Interviewer: The target is the ribonuclease P protein component from Bacteroidota: MGPFSFRKSERLYKRKEIQELFEKGSSFHLYPFRVVVLRQEPPGRNHKVLISVPNRVFRKAVDRNLLKRRIREAYRLQKHKLPEGPLLLGFVYTGSKLLSFAEISQKMALAFGRIDKVLKAKRTADGTGP

The starting minibinder is: SEKELIEKLNNQALYAYYLLSKSDSPRSKELKDKYLKARKEGGVEELSEAVEEYLEEAEKWADENQ

Co-folded model of the target and the binder:
């Protein structure tokens, strides 16, 4: 199995896990995404990611599927750069423009850097008290 | 702290947005707009009320359309 595969086990679809992600996760905005991230505790076997593109903004299914495909592809190619320990991840598309694969890939790379900072800040707050 | 409360409220709204991503209902759009207005212009109390309504509708929709 190559480092760029994207299996069903890497998809976040169980309602309780999704609820945990949004309830306990740290989020940030990085256009076109609102990103939410949570370290899996206890550690699972692999990262799990959800990708959301809203019907109301992108009313044609072909556009939503194209955008989801571009986001999945960008994630698939870059996920090996994610920090230690499996994560729960959410990429919620909040922009109104149908961005190209190149644009999405660039923004995904920036989001991965921000994820690392967010997880390090959370660990410091939890470990050192107030 | 107020900052931590606002962060939690914004995360709950994002969850509502996610749950309603496939909804075409005017009610879901109305509640999203109310949340956005409260976030931009309202105080914490108005924001909390908007998020509560938004999440309640989102969870109801999700239960009915899962």
């Amino acid at each position: 199995m190559g480092p760029f595969s994207f299996r069903k086990s890497e998809r976040l679809y169980k309602r309780k896990e999704i609820q945990e992600l949004f309830e306990k996760g740290s989020s940030f905005h990085l256009y076109p995404f609102r990103v939410v991230v949570l370290r899996q505790e206890p550690p699972g076997r692999n990262h799990k990611v959800l990708i959301s593109v809203p019907n109301r903004v992108f009313r044609k299914a072909v556009d939503r599927n194209l955008l989801k495909r571009r986001i999945r592809e960008a994630y698939r190619l870059q996920k090996h750069k994610l920090p230690e320990g499996p994560l729960l991840l959410g990429f919620v598309y909040t922009g109104s423009k149908l961005l190209s694969f190149a644009e999405i890939s660039q923004k995904m790379a920036l989001a991965f850097g921000r994820i690392d900072k967010v997880l390090k800040a959370k660990r410091t707050a939890d470990g050192t008290g107030p | 702290s107020e900052k931590e409360l606002i962060e939690k409220l914004n995360n709950q709204a994002l969850y509502a947005y996610y749950l309603l991503s496939k909804s075409d209902s005017p009610r879901s759009k109305e509640l999203k707009d109310k949340y956005l207005k409260a976030r931009k212009e309202g105080g914490v109390e108005e924001l909390s009320e908007a998020v509560e309504e938004y999440l309640e509708e989102a969870e109801k929709w999700a239960d009915e359309n899962q």

Designer: All structures here, and all judgments of whether binding rises, falls or holds, are computed rather than measured.

Interviewer: What happens with S21G and S23G, in the loop after the binder's first helix?

Designer: The candidate is a poorer predicted binder. G21 keeps the backbone hydrogen bond to target N55 but loses serine's packing against target P54, and binder K22 comes away from N55. Position 23 only grazes the target either way. Two glycines may leave this loop too flexible.

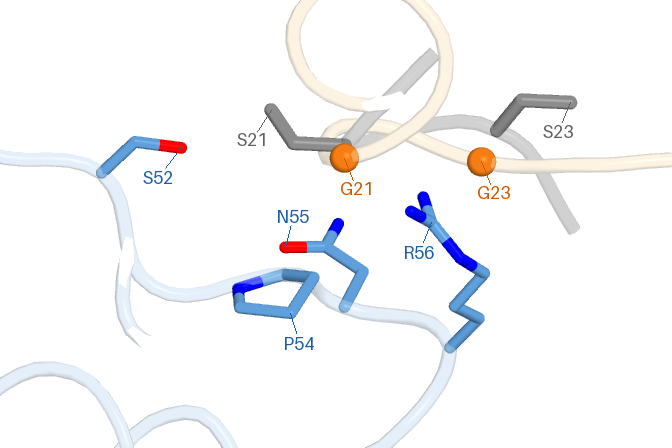
S21G and S23G near target P54, N55 and R56, with old side chains gray, new ones orange and target residues blue. The close-ups each come from a single predicted structure, whose polar contacts are dashed; the text follows the consensus of the predictions, so the two can differ.

Interviewer: What about Y18L, in the first helix, with S25E in the loop?

Designer: They are predicted to impair binding severely. Binder Y18 lies against target I18, F22, L50 and S52, whereas leucine reaches only F22. Binder S21 also loses its hold on target P54 and N55, and new hydrogen bonds elsewhere don't compensate. Position 25 has no steady contact before or after.

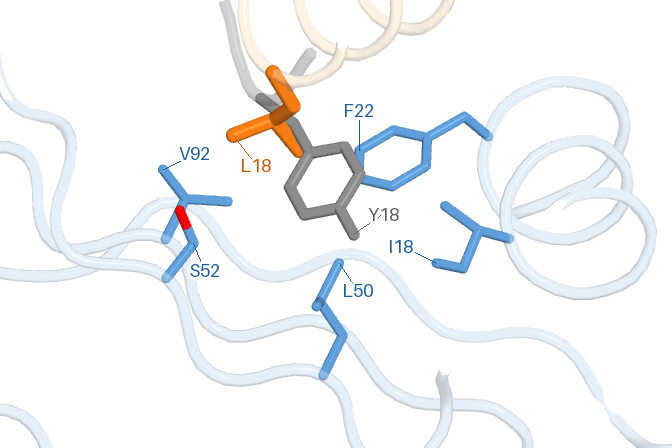
Y18L beside target I18, F22, L50 and S52.

Interviewer: And Y18L with K29E, in the second helix?

Designer: That is a much poorer predicted binder. Binder E29 forms a salt bridge with target R56, where lysine simply packed, but L18 touches only target F22 and L50. Both Y18L candidates fall far behind, so I infer that this largely hydrophobic patch needs the aromatic ring's breadth.

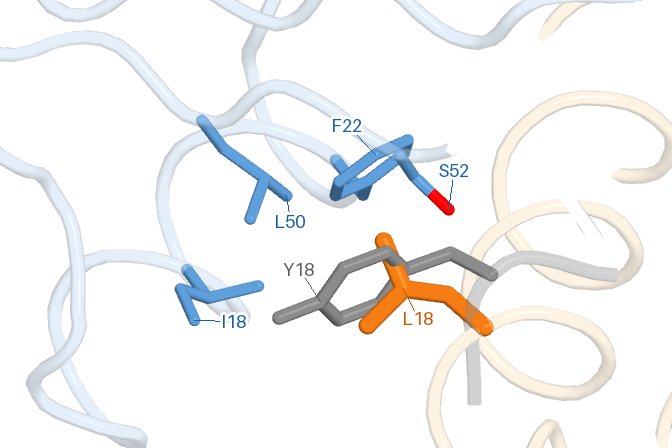
Y18L with target I18, F22, L50 and S52.

Interviewer: How do E59I and D63T, in the third helix, fare?

Designer: They are predicted to diminish binding sharply. In the incumbent, still the starting design, D63 forms a salt bridge with target R15, and E59 brushes the same arginine. Removing both acids may cost useful charge attraction, but the candidate has no reliable placement on the target, so its contacts can't be read.

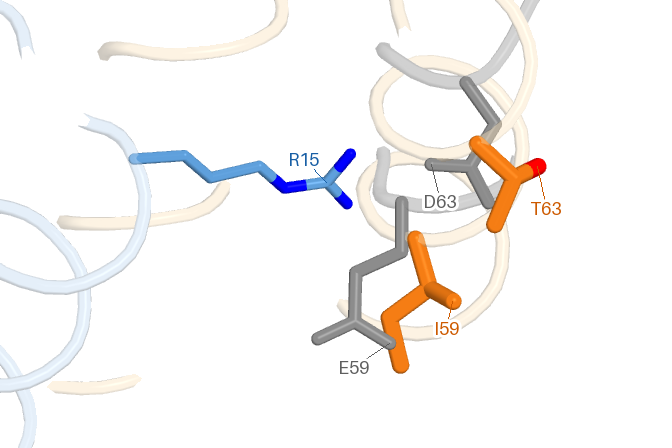
E59I and D63T near target R15, with the variant laid onto the earlier design's pose.

Interviewer: What do S23D and D24W do in the loop?

Designer: They are predicted to impair binding. Both positions originally make only glancing contact. Now the backbone of D23 hydrogen-bonds to target R56, and W24 rests against target N55 and R59. The added contacts don't explain the decline, though a bulky ring may suit these polar, basic surroundings less than an acid does.

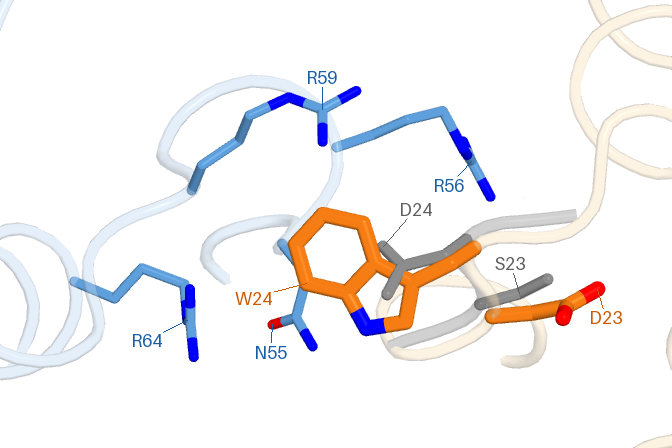
D24W and S23D near target N55, R56 and R59.

Interviewer: What about N11D, in the first helix, with S23R?

Designer: This candidate is a far poorer predicted binder, with no dependable bound arrangement. Binder N11 hydrogen-bonds to target S27 and the backbone of target G25. Aspartate has a similar shape but lacks the amide's hydrogen-bond donor. R23 could also be repelled by target R56, so either substitution might be responsible.

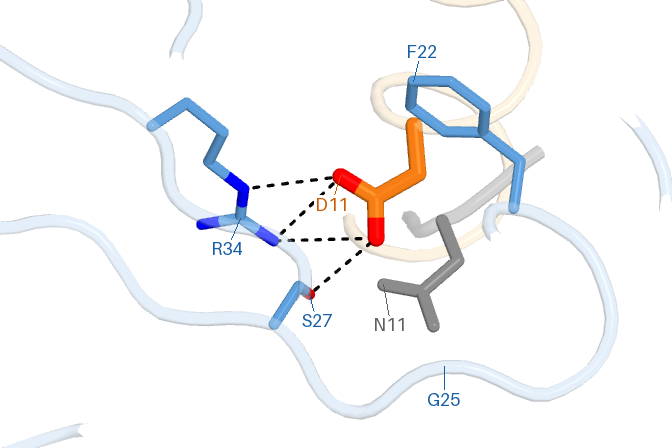
N11D near target F22, G25 and S27.

Interviewer: And N11V with L14Y, one helical turn apart?

Designer: Predicted binding is greatly diminished, and again the binder's position is uncertain. Valine's side chain cannot make N11's hydrogen bonds. Binder L14 nestles against target F22, R34 and V92, where tyrosine may be too large. Their effects can't be separated.

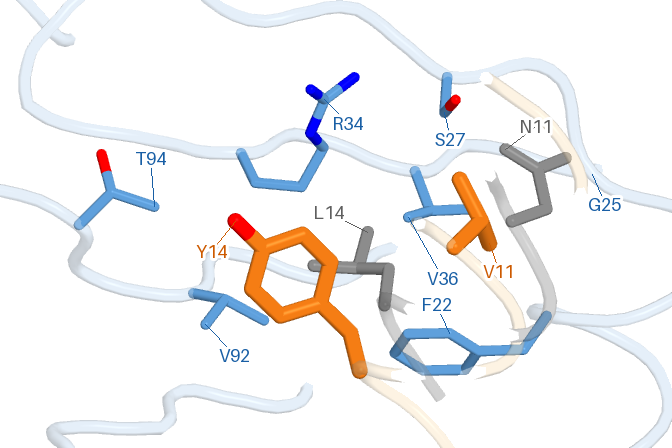
L14Y and N11V among target F22, G25, S27, R34 and V92.

Interviewer: What comes of Y15F, in the first helix, with S21D?

Designer: Predicted binding is about the same, so the incumbent stays. F15 covers target I18, Q19 and F22 just as tyrosine does, suggesting the hydroxyl is dispensable. D21 packs against target P54 and N55 and hydrogen-bonds to the N55 backbone, doing much the same job as serine. Elsewhere, binder E7 gains a hydrogen bond while Y18 and K22 lose some packing.

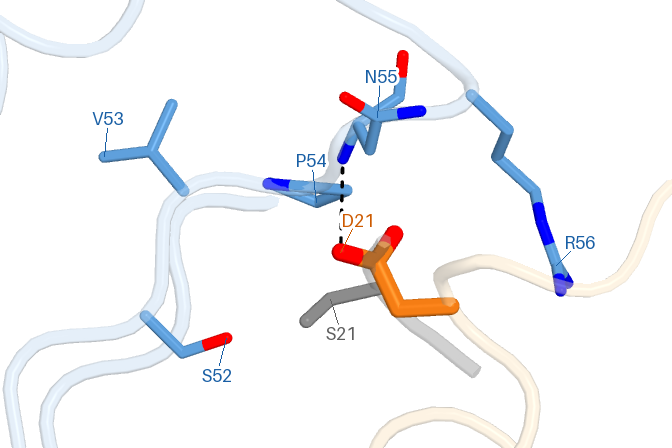
S21D beside target P54 and N55.

Interviewer: How about Y17L, also in the first helix, with E59D?

Designer: The pair is predicted to impair binding heavily. Binder Y17 spans target P54 and V92, but leucine keeps only V92. The shorter acid at 59 also loses its light touch on target R15. I suspect the missing ring, although nothing isolates it.

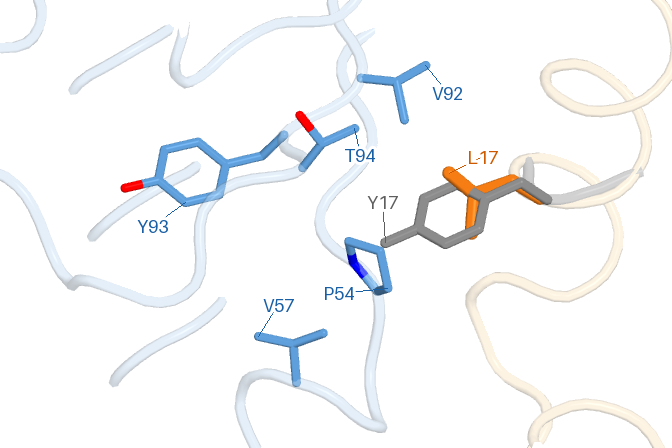
Y17L near target P54 and V92.

Interviewer: What happens with E7R in the first helix and S48K in the third?

Designer: They are predicted to improve binding, and this candidate becomes the incumbent. Neither original residue has a steady target contact. R7 just grazes target G25, and K48 makes no lasting contact. However, binder N11 adds a hydrogen bond to the backbone of target F22, and binder Y17 now also reaches target T94. The benefit may come indirectly, through better seating of the first helix.

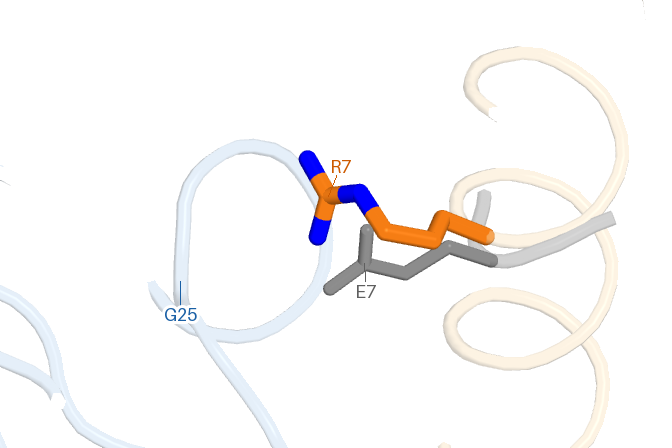
E7R near target G25.

Interviewer: On that incumbent, what do S28A and A58G do, in the second and third helices?

Designer: They leave predicted binding essentially unchanged and aren't kept. Neither position holds a contact with the target, before or after. Binder Y17 loses target T94, which suggests that contact isn't decisive.

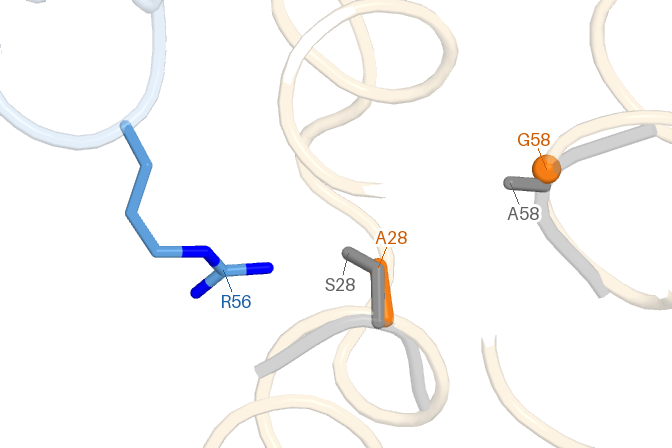
S28A and A58G, shown with target R56.

Interviewer: And Y17F with S21P?

Designer: That makes a much poorer predicted binder. F17 leaves target P54, V92 and T94 and meets target R56 instead, while binder K29 loses R56. P21 gives up both the P54 packing and the backbone hydrogen bond to target N55. Proline has no backbone NH and restricts the chain's shape, so it may distort the loop; we can't conclude that Y17's hydroxyl is essential.

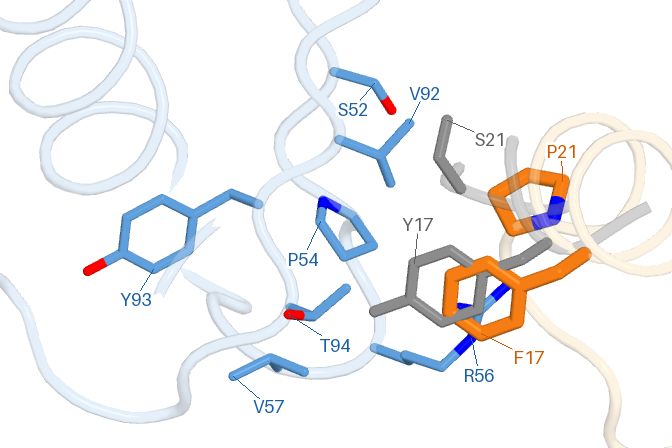
Y17F and S21P around target P54, R56, V92 and T94.

Interviewer: What about E59I with A62L, both in the third helix?

Designer: They are predicted to diminish binding markedly. Position 59 has no steady contact in either design, while L62 packs against target R15, which alanine only brushes. The contacts don't explain the loss, though extra hydrophobic bulk may be unwelcome beside that charged residue.

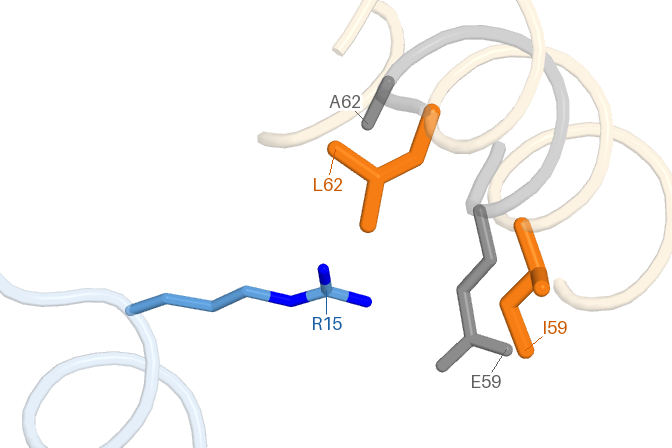
A62L and E59I near target R15.

Interviewer: How does the binder take N11G with S21F?

Designer: Predicted binding is badly impaired. G11 loses the hydrogen bonds to target F22, G25 and S27. F21 spreads over target S52, V53, P54 and V92, but the bond to N55 disappears and the binder shifts. Its L14 loses V92, and Y17 loses both P54 and V92. The new ring may be competing for their space.

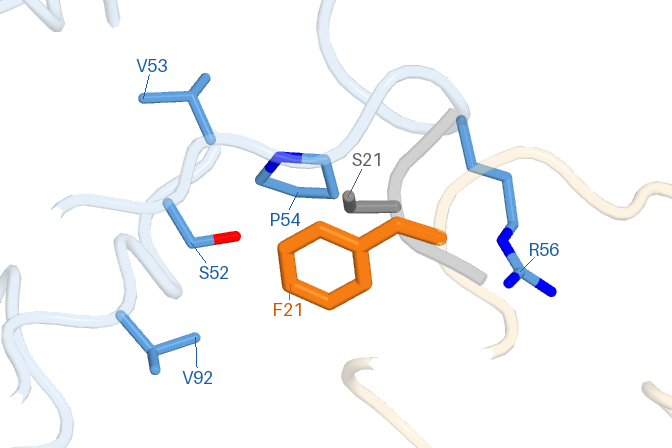
S21F against target S52, V53, P54 and V92.

Interviewer: And K22A, in the loop, with A62L?

Designer: This is a far poorer predicted binder. Alanine trades lysine's packing on target N55 for a backbone hydrogen bond to it, L62 again meets target R15, and binder L14 gains target V36. Little there accounts for such a drop. Both candidates carrying A62L do badly, which casts suspicion on it without isolating it.

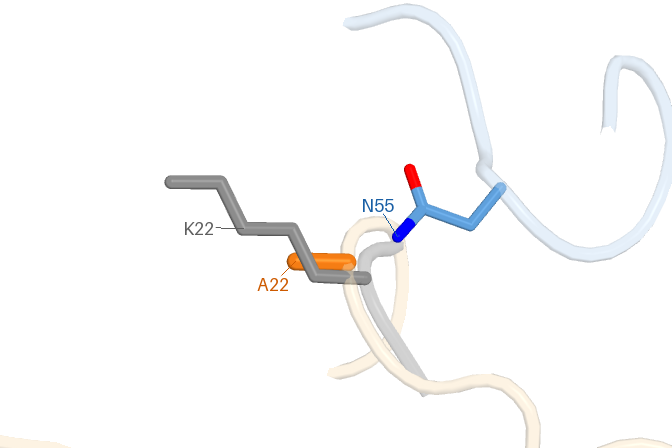
K22A beside target N55.

Interviewer: What do R7K and K32L, in the first and second helices, bring?

Designer: They are predicted to boost binding, and the candidate takes over as incumbent. K7 gives up arginine's faint contact with target G25. L32 just touches target R56, where lysine had no steady contact. So little changes that the reason is unclear; removing a positive charge near R56 might help.

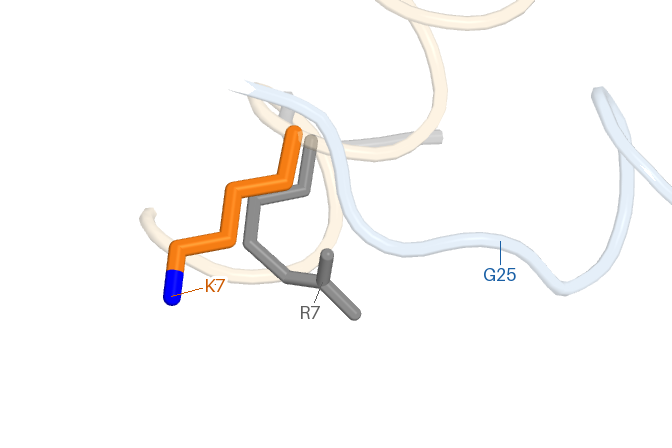
R7K near target G25.

Interviewer: What about S23D together with S28A?

Designer: Predicted binding holds about level, so the incumbent remains. The backbone of D23 hydrogen-bonds to target R56, which binder D24 now packs against and A28 grazes. Since S23D is tolerated here, D24W looks the likelier cause of the earlier decline, although the backgrounds differ.

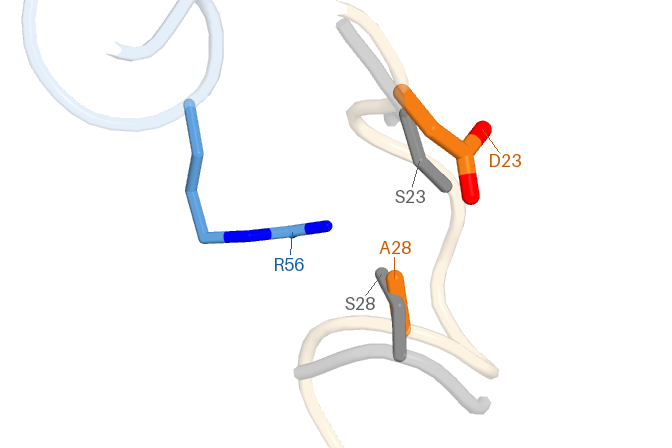
S23D and S28A near target R56.

Interviewer: And Y18R with K22G?

Designer: They are predicted to impair binding drastically, leaving no trustworthy model of the complex. Arginine puts a charge where binder Y18 covers target I18, F22, L50 and S52. Binder K22 only skims target N55 by now, though glycine could loosen the loop. As with leucine, losing the aromatic ring is the likely problem.

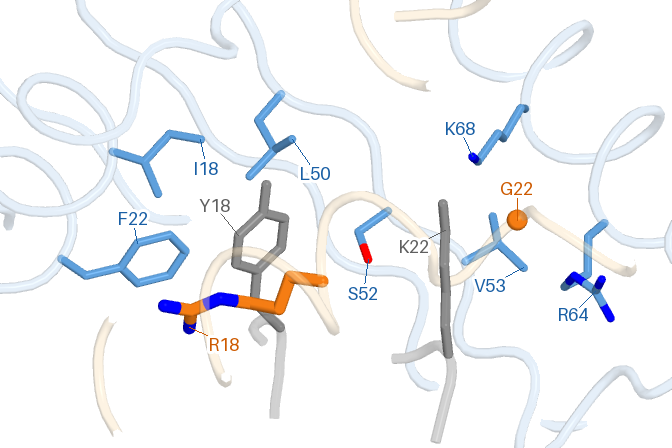
Y18R and K22G near target I18, F22, L50 and S52.

Interviewer: Which design comes out best overall?

Designer: The one carrying E7K, K32L and S48K relative to the start. It is a far better predicted binder, with a confidently modelled interface, although none of those three residues makes a substantial target contact. Its sequence is: SEKELIKKLNNQALYAYYLLSKSDSPRSKELLDKYLKARKEGGVEELKEAVEEYLEEAEKWADENQ

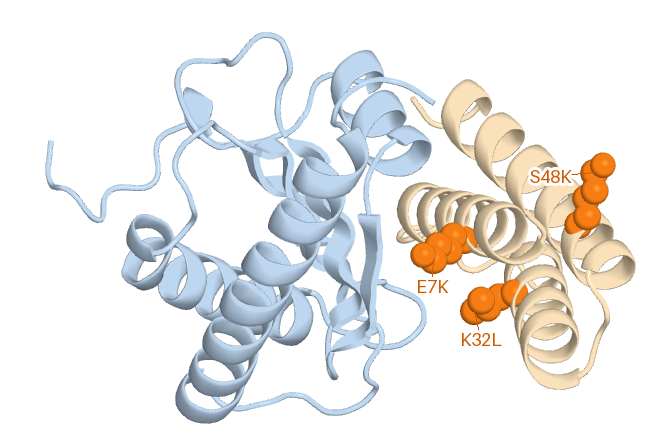
The whole final complex, with the target pale blue, the binder pale orange and side chains that differ from the start as orange spheres.

Interviewer: So what does this target want from a binder?

Designer: With substitutions made in pairs, individual preferences are inferences, but the predictions favor preserving the first helix's binding face. That means an amide at 11, hydrogen-bonding to target S27 and the backbones of F22 and G25, and leucine at 14 against target F22, R34 and V92. It also means three aromatics: tyrosine or phenylalanine at 15 over target I18, Q19 and F22; tyrosine at 17 across P54, V92 and T94; and tyrosine at 18 on I18, F22, L50 and S52.

Beyond that helix, they favor a small polar residue at 21, serine or aspartate, that touches target P54 and hydrogen-bonds to N55, with binder K29 resting against target R56. They argue against replacing the rings at 17 and 18 with leucine, placing a charge at 18, putting glycine, proline or large rings in the loop, and adding hydrophobic bulk to the third helix near target R15. The predicted gains come from changes around the edge that leave this core intact.